# Side-chain substitutions in a nanobody against a ribbon-helix-helix antitoxin

The target was a ribbon-helix-helix domain protein, the antitoxin component of a toxin-antitoxin system from the FCB group.

Target sequence, possibly a single domain: MNKQMKYLVEGITKDIIAYLMEDNRCDLSTALKEFYNSETFAKLSDESTGLYIESSAYVYEMLKGELKFGEI

Starting nanobody, numbered sequentially along the chain: QVQLQESGGGLVQPGGSLRLSCAASGLTGDIVEWSWYRQAPGKERELVATTVVVLDLTQYADSVKGRFTISRDNAKNTVSLQMNSLKPEDTAVYYCNLLLLESGKLYEYWGQGTQVTVSS

A model of the two together, with the target as the first chain:
Amino acid sequence: MNKQMKYLVEGITKDIIAYLMEDNRCDLSTALKEFYNSETFAKLSDESTGLYIESSAYVYEMLKGELKFGEI
Amino acid sequence: QVQLQESGGGLVQPGGSLRLSCAASGLTGDIVEWSWYRQAPGKERELVATTVVVLDLTQYADSVKGRFTISRDNAKNTVSLQMNSLKPEDTAVYYCNLLLLESGKLYEYWGQGTQVTVSS
Repeated sequence: MNKQMKYLVEGITKDIIAYLMEDNRCDLSTALKEFYNSETFAKLSDESTGLYIESSAYVYEMLKGELKFGEI
Repeated sequence: QVQLQESGGGLVQPGGSLRLSCAASGLTGDIVEWSWYRQAPGKERELVATTVVVLDLTQYADSVKGRFTISRDNAKNTVSLQMNSLKPEDTAVYYCNLLLLESGKLYEYWGQGTQVTVSS
């Protein structure tokens, strides 16, 4: 992972961790486990997906869909 | 085999200081996060402090803010908790906790705990 990609991935990750903590009222460690073990994170950290150039909001919507927070 | 070893606990008078340390051995991946938890007799285990290595984020419980400082030494794979201005309510067994990223998955590891007693 090149330096520019790492910077973008880490920025998105920081935002998503904050969103999870606020939305789920969970601590930092819980949010980390939820995100790092997700398929969304696997795609975010995969250079071939290009997901790291998207907004944090876009990636978070993908994560919420994966985790089915609002499953209906 | 990943193992965590705490040290630095003991008996101290109110207003005193202690420094806890936790050393990790047998690592097979990247450290993502260190935490300190504590459990007082008859109470549930509670988070005291967290430091996220890759994101440089730190969080403290409200009850310890300004008195406790979490720090890490990446070269020695250790985390420390500097505890100043100790109060009787800080009395507990303190546990270190580690999140390790191994082959794309996070694994959680716990130490055996170290006793901190604050008594006049």

Every structure and effect on binding described here came from computational prediction, and none was measured.

## CDR2 and the neighbouring loops

The first mutant was L55→I + G104→M. In the binder's CDR2, L55 lay against target E10 and T13, while G104 in CDR3 grazed target Y36. With both applied, predicted binding stayed about level, and the starting design remained the incumbent. I55 added target K14, and M104 reached target F41 and A42, but binder L57 left K14. The extra contacts brought no evident benefit.

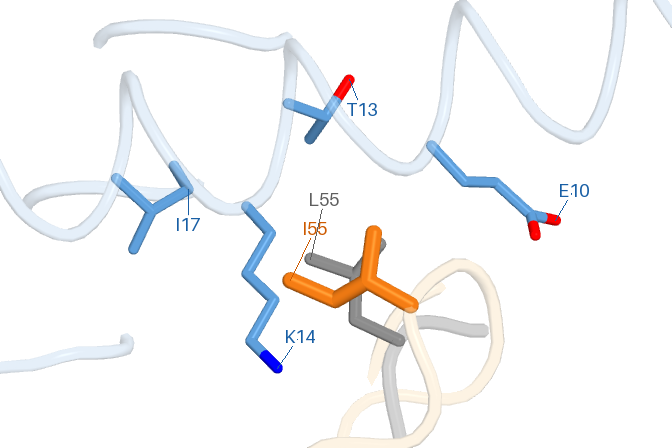
L55→I beside target E10, T13, K14 and I17, with the old side chain gray, the new one orange and target residues blue. These views use one predicted model apiece and draw its polar contacts as dashes; the text follows the consensus of the predictions, so the two can differ.

V52→I + L57→I altered CDR2 residues that rested on target L28 and L32, and on target K14, respectively. Contact with the target was expected to weaken. No reliable pose emerged, so contacts could not explain why such conservative substitutions fared poorly.

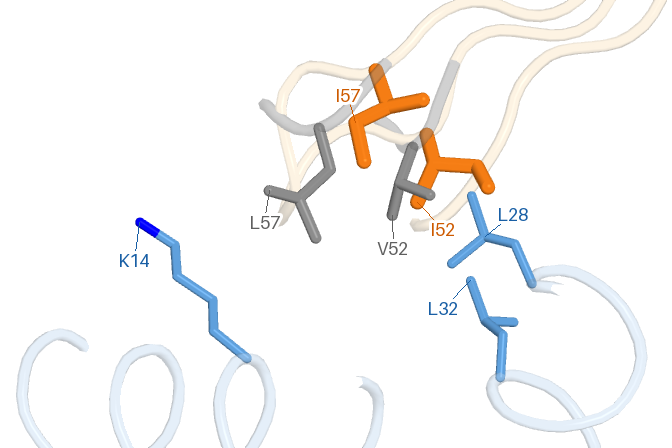
V52→I + L57→I with target K14, L28 and L32.

In CDR1, V32→I + E33→Q replaced a valine on target Y36 and a glutamate that hydrogen-bonded to target S29 and touched target L32. This mutant was predicted to bind more tightly and became the incumbent. I32 stayed on Y36, and Q33 kept its contacts while also packing against S29, although binder T50, L57 and Q59 drew back from the target. A larger aliphatic group may have covered the tyrosine better, and a neutral amide is cheaper to bury than a carboxylate, but neither effect was isolated.

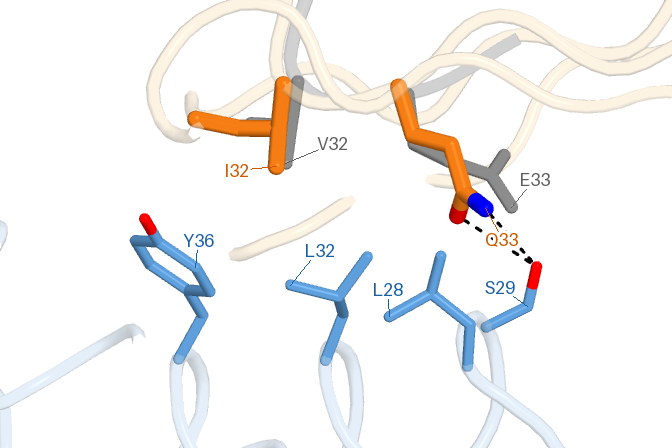
V32→I + E33→Q with target L28, S29, L32 and Y36.

## CDR3 and CDR2 along the target helices

L101→S + K105→R + L106→R fell within CDR3. L101 lay on target Y36 and K105 brushed target N37, while L106 packed against target K33 and Y36 and made a backbone hydrogen bond to N37. The mutant probably bound far less strongly, judging by the prediction, which gave no dependable pose. Stripping both leucines from the tyrosine and placing arginine near a target lysine were plausible causes.

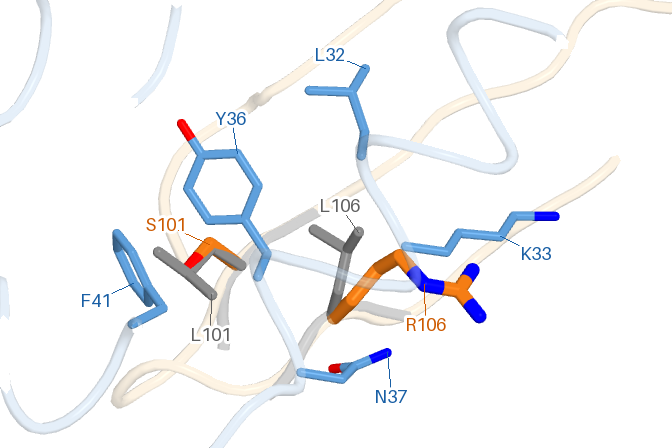
L101→S + L106→R, overlaid on the incumbent's pose, with target L32, K33, Y36, N37 and F41.

L55→H + L57→D involved a leucine now touching target E10, T13 and K14 and another that scarcely reached K14. When the pair was modelled, the complex was destabilized. H55 retained T13 and K14 but lost E10, and D57 found no steady partner, forming no salt bridge with the lysine. This edge of the interface seemed to prefer aliphatic side chains.

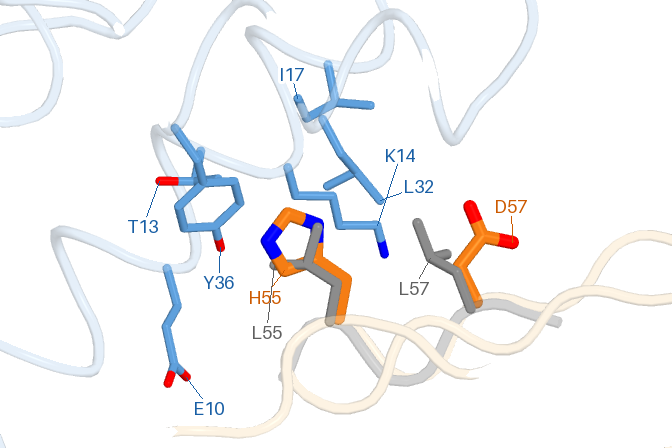
L55→H + L57→D with target E10, T13, K14, I17, L32 and Y36.

L101→G + L106→F again replaced the CDR3 leucines that shared target Y36. With these applied, predicted binding went down. G101 made no lasting contact, and F106 packed against target K33, Y36 and N37 without the backbone hydrogen bond. New contacts from binder L57 and Q59 to target L28 apparently failed to compensate.

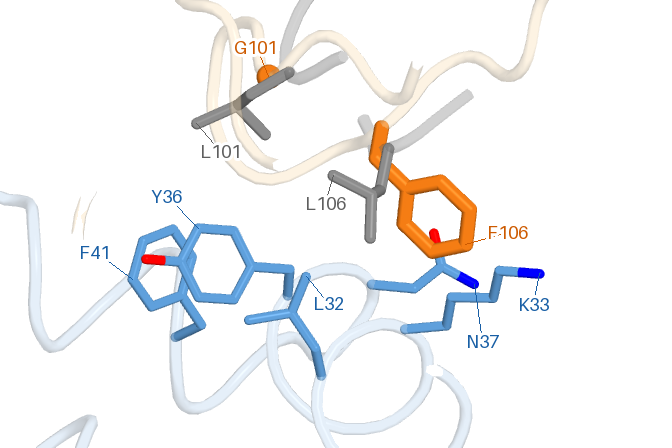
L101→G + L106→F with target L32, K33, Y36, N37 and F41.

L57→D + G104→S changed residues that only skimmed target K14 and Y36, respectively. The association was expected to loosen. D57 grazed target L28, and S104 grazed target Y36 and A42, while binder Q33 lost its hold on target S29 and binder L55 left target T13. Peripheral substitutions may thus have disturbed more central contacts.

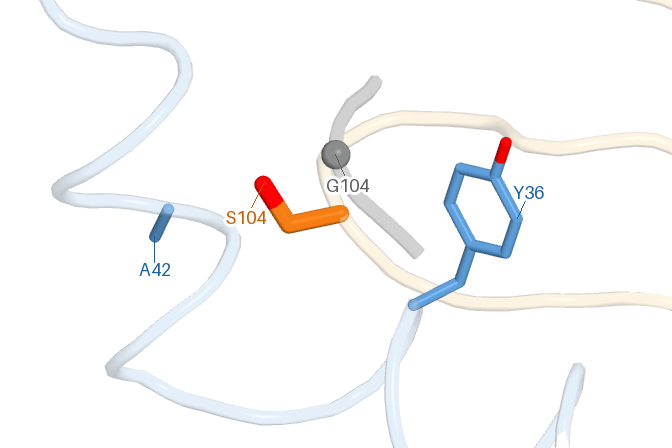
G104→S with target Y36 and A42.

## The surface around target S29 and K33

Q33→H + T50→F exchanged the binder's hydrogen-bond partner for target S29 and a CDR2 threonine lightly touching target L28. The mutant was predicted to bind far less tightly than the incumbent. It had no trustworthy pose, although crowding by the two rings was conceivable.

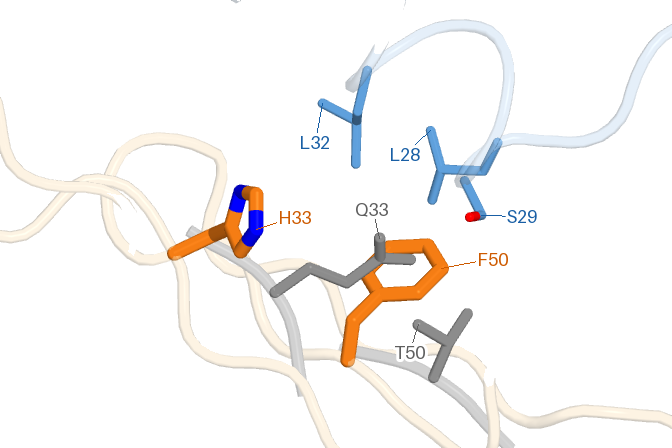
Q33→H + T50→F with target L28, S29 and L32.

L55→H + E108→S altered the leucine on target E10, T13 and K14 and the CDR3 glutamate salt-bridged to target K33. By prediction, this mutant probably bound much less strongly, and it could not be placed with confidence. Because H55 had earlier been compatible with a defined pose, suspicion fell on the loss of the acid.

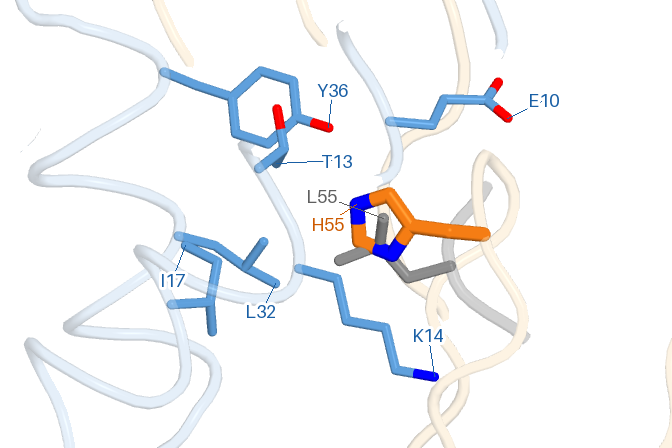
L55→H with target E10, T13, K14, I17, L32 and Y36.

Q33→R + L99→P replaced the glutamine at target S29 and a CDR3 leucine lying on target L32 and K33. When this was modelled, the complex was greatly destabilized, with no credible pose. Proline lacks a backbone NH and may have distorted the base of CDR3, while arginine added bulk and positive charge near K33.

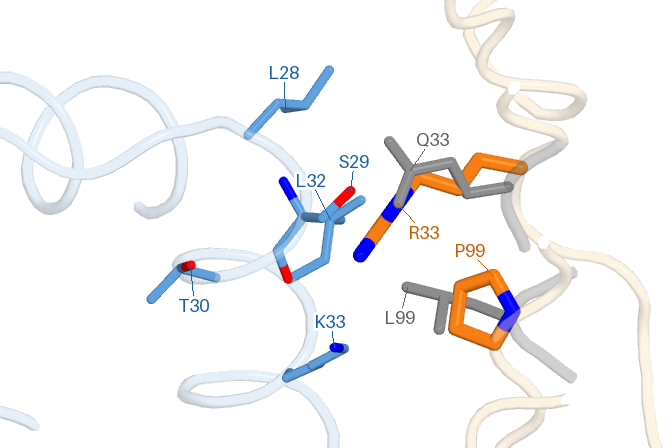
Q33→R + L99→P, overlaid on the incumbent's pose, with target L28, S29, T30, L32 and K33.

Q33→L + G104→L changed the same glutamine and the glycine at the edge of target Y36. Computed binding fell. L33 still packed against target S29 and L32, but its side chain could not hydrogen-bond, and L104 merely brushed target Y36 and F41. Binder L106 also lost its backbone bond to target N37. Gains by binder L47 and Q59 at target D27 and L28 seemed not to repay these polar losses.

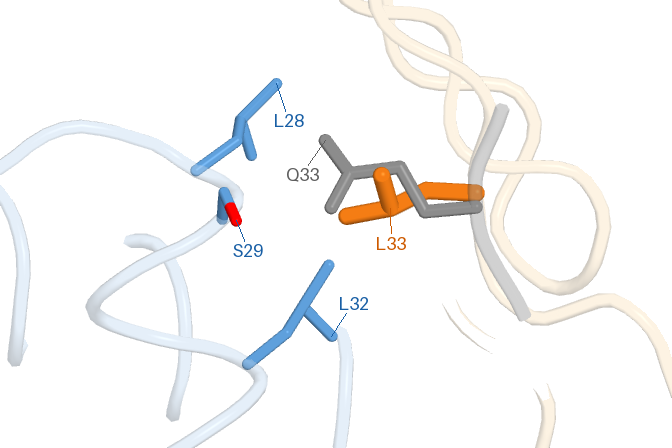
Q33→L with target L28, S29 and L32.

## The rim of target Y36

I32→T + V52→T + L106→Y replaced binder residues on target Y36, on target L28 and L32, and across target K33, Y36 and N37, respectively. Contact was expected to weaken. T52 kept its partners, but T32 hardly reached Y36 and binder L101 left it. Y106 lay on Y36 and target F41 without the N37 bond. Thinner hydrophobic cover and that missing bond probably outweighed new contacts from binder L47 and T50.

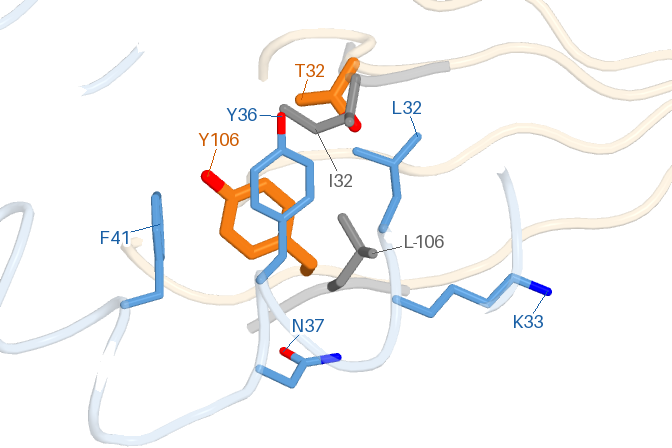
I32→T + L106→Y with target L32, K33, Y36, N37 and F41.

I31→T + L106→V + E108→D combined a CDR1 position lacking steady target contact with the leucine bonded to target N37 and the acid paired with target K33. The mutant was predicted to bind more tightly and became the incumbent. T31 stayed clear of the target, V106 packed on target Y36 and N37 with the backbone bond intact, and D108 preserved the salt bridge. Binder V54 and L57 gained target Y36 and L28, respectively. Shorter side chains may have let CDR3 sit more snugly, although credit could not be divided.

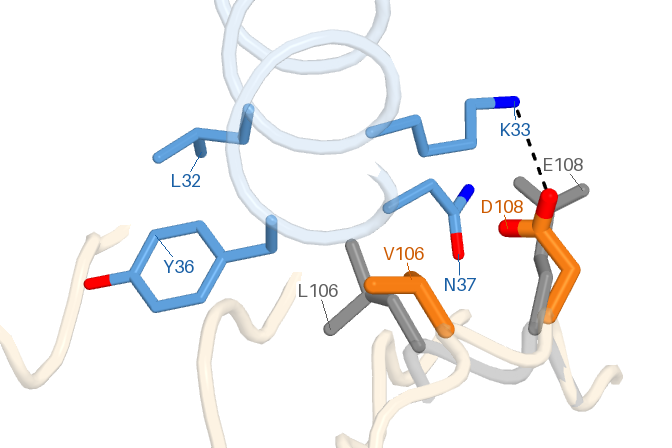
L106→V + E108→D with target L32, K33, Y36 and N37.

S35→T + L55→V changed a binder serine with no stable contact and the leucine now resting on target T13, K14 and I17. The mutant probably bound about as strongly, according to the model, and was not retained. T35 remained out of contact, and V55 gave up only I17. As with isoleucine earlier, the exact aliphatic shape at 55 appeared to matter little.

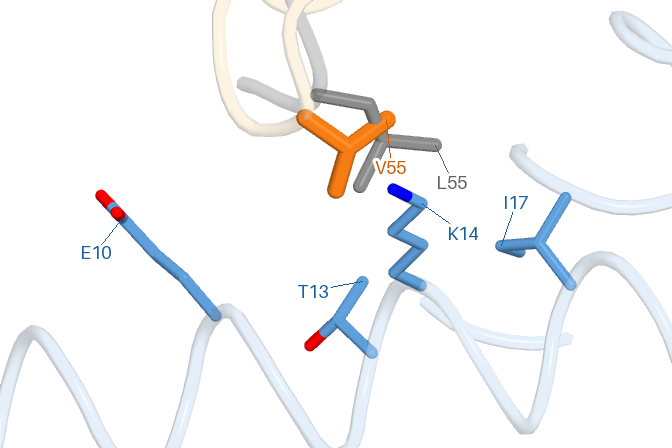
L55→V with target E10, T13, K14 and I17.

V54→R + V106→H replaced valines that both touched target Y36, the latter also bonding to target N37. When modelled, the complex was severely destabilized. R54 approached the like charge of target K6, while H106 hydrogen-bonded to the Y36 backbone and reached target F41 but lost N37. Binder I32 and Q33 both left target L32. Repulsion and a shifted fit probably acted together.

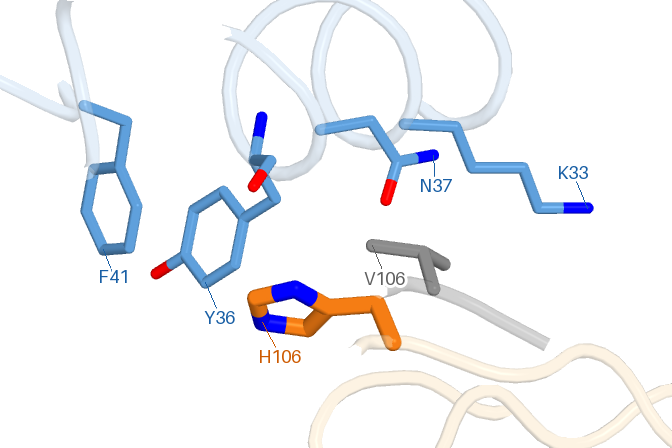
V106→H with target K33, Y36, N37 and F41.

## Loop positions in and around the contact surface

V53→P + S103→R altered CDR2 and CDR3 residues that had no steady target contact. With these applied, predicted binding rose, and the mutant became the incumbent. Neither new residue engaged the target, and binder V54 lost target Y36, so the contacts did not explain the gain. Stiffening of CDR2 by proline was one untested possibility.

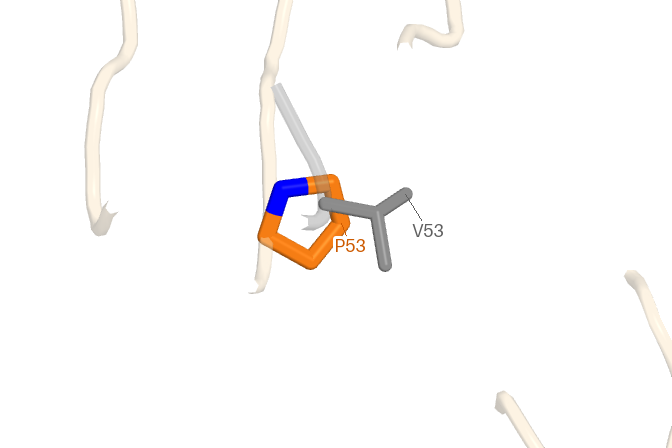
V53→P, with no target residue close enough to be drawn.

Q33→R + L99→Y changed the glutamine on target S29 and L32 and the leucine on target K33. Contact with the target was expected to weaken. R33 kept the hydrogen bond but no longer packed against S29, while Y99 touched both S29 and K33. The bond alone was evidently insufficient, perhaps because the larger side chains fitted poorly or the arginine's charge was unfavorable.

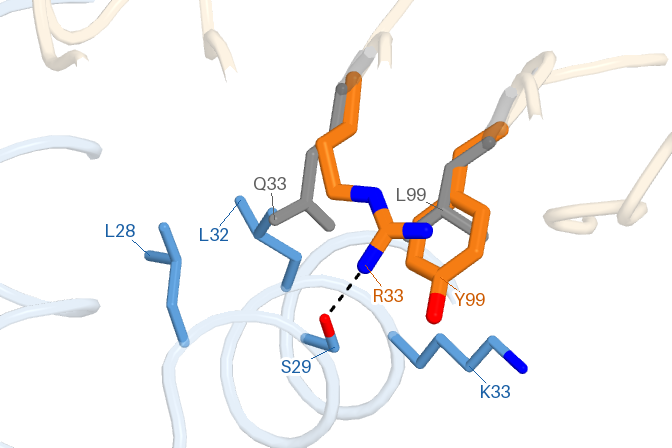
Q33→R + L99→Y with target L28, S29, L32 and K33.

I32→V + K105→L restored the original CDR1 valine where isoleucine lay on target L32 and Y36, and replaced a lysine that grazed target N37. The mutant was predicted to bind less tightly than the incumbent. Both positions kept their partners, leaving the cause unclear. The result was consistent with a preference for isoleucine at 32, but L105 could equally have been responsible.

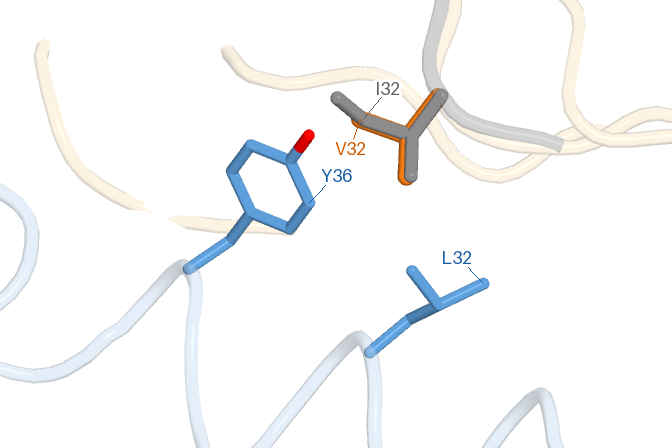
I32→V with target L32 and Y36.

## What the target asked of a binder

The best design carried I31→T + V32→I + E33→Q + V53→P + S103→R + L106→V + E108→D. It had a confidently modelled interface and was predicted to bind far better than the starting nanobody.

Final sequence: QVQLQESGGGLVQPGGSLRLSCAASGLTGDTIQWSWYRQAPGKERELVATTVPVLDLTQYADSVKGRFTISRDNAKNTVSLQMNSLKPEDTAVYYCNLLLLERGKVYDYWGQGTQVTVSS

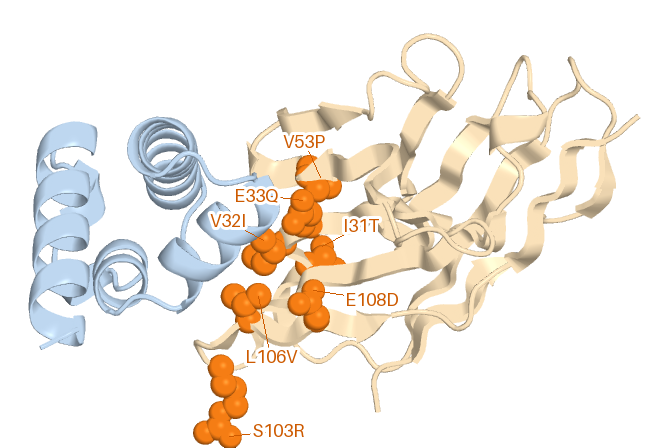
The final complex, with the target pale blue, the binder pale orange and side chains differing from the start shown as orange spheres.

The predictions favored aliphatic cover over the target's helical surface. Binder I32, L101 and V106 surrounded target Y36, with I32 also reaching target L32. Binder V52 lay on target L28 and L32, and L99 on target K33. At binder position 55, beside target T13 and K14, leucine, isoleucine and valine all appeared acceptable.

They also favored specific polar contacts: a neutral amide at binder 33 for target S29, an acid at 108 for target K33, and a compact residue at 106 that preserved the backbone hydrogen bond to target N37. P53 and R103 belonged to the favored design without having an evident role in contact.

The predictions disfavored mutants with rings or arginine at binder 33 or 106, aspartate at 57, histidine at 55, positive charge near target K6, or loss of the leucines at 99 and 101. Reaching out to target F41 never accompanied an improvement. Because every mutant combined substitutions, these preferences remained inferences about individual positions.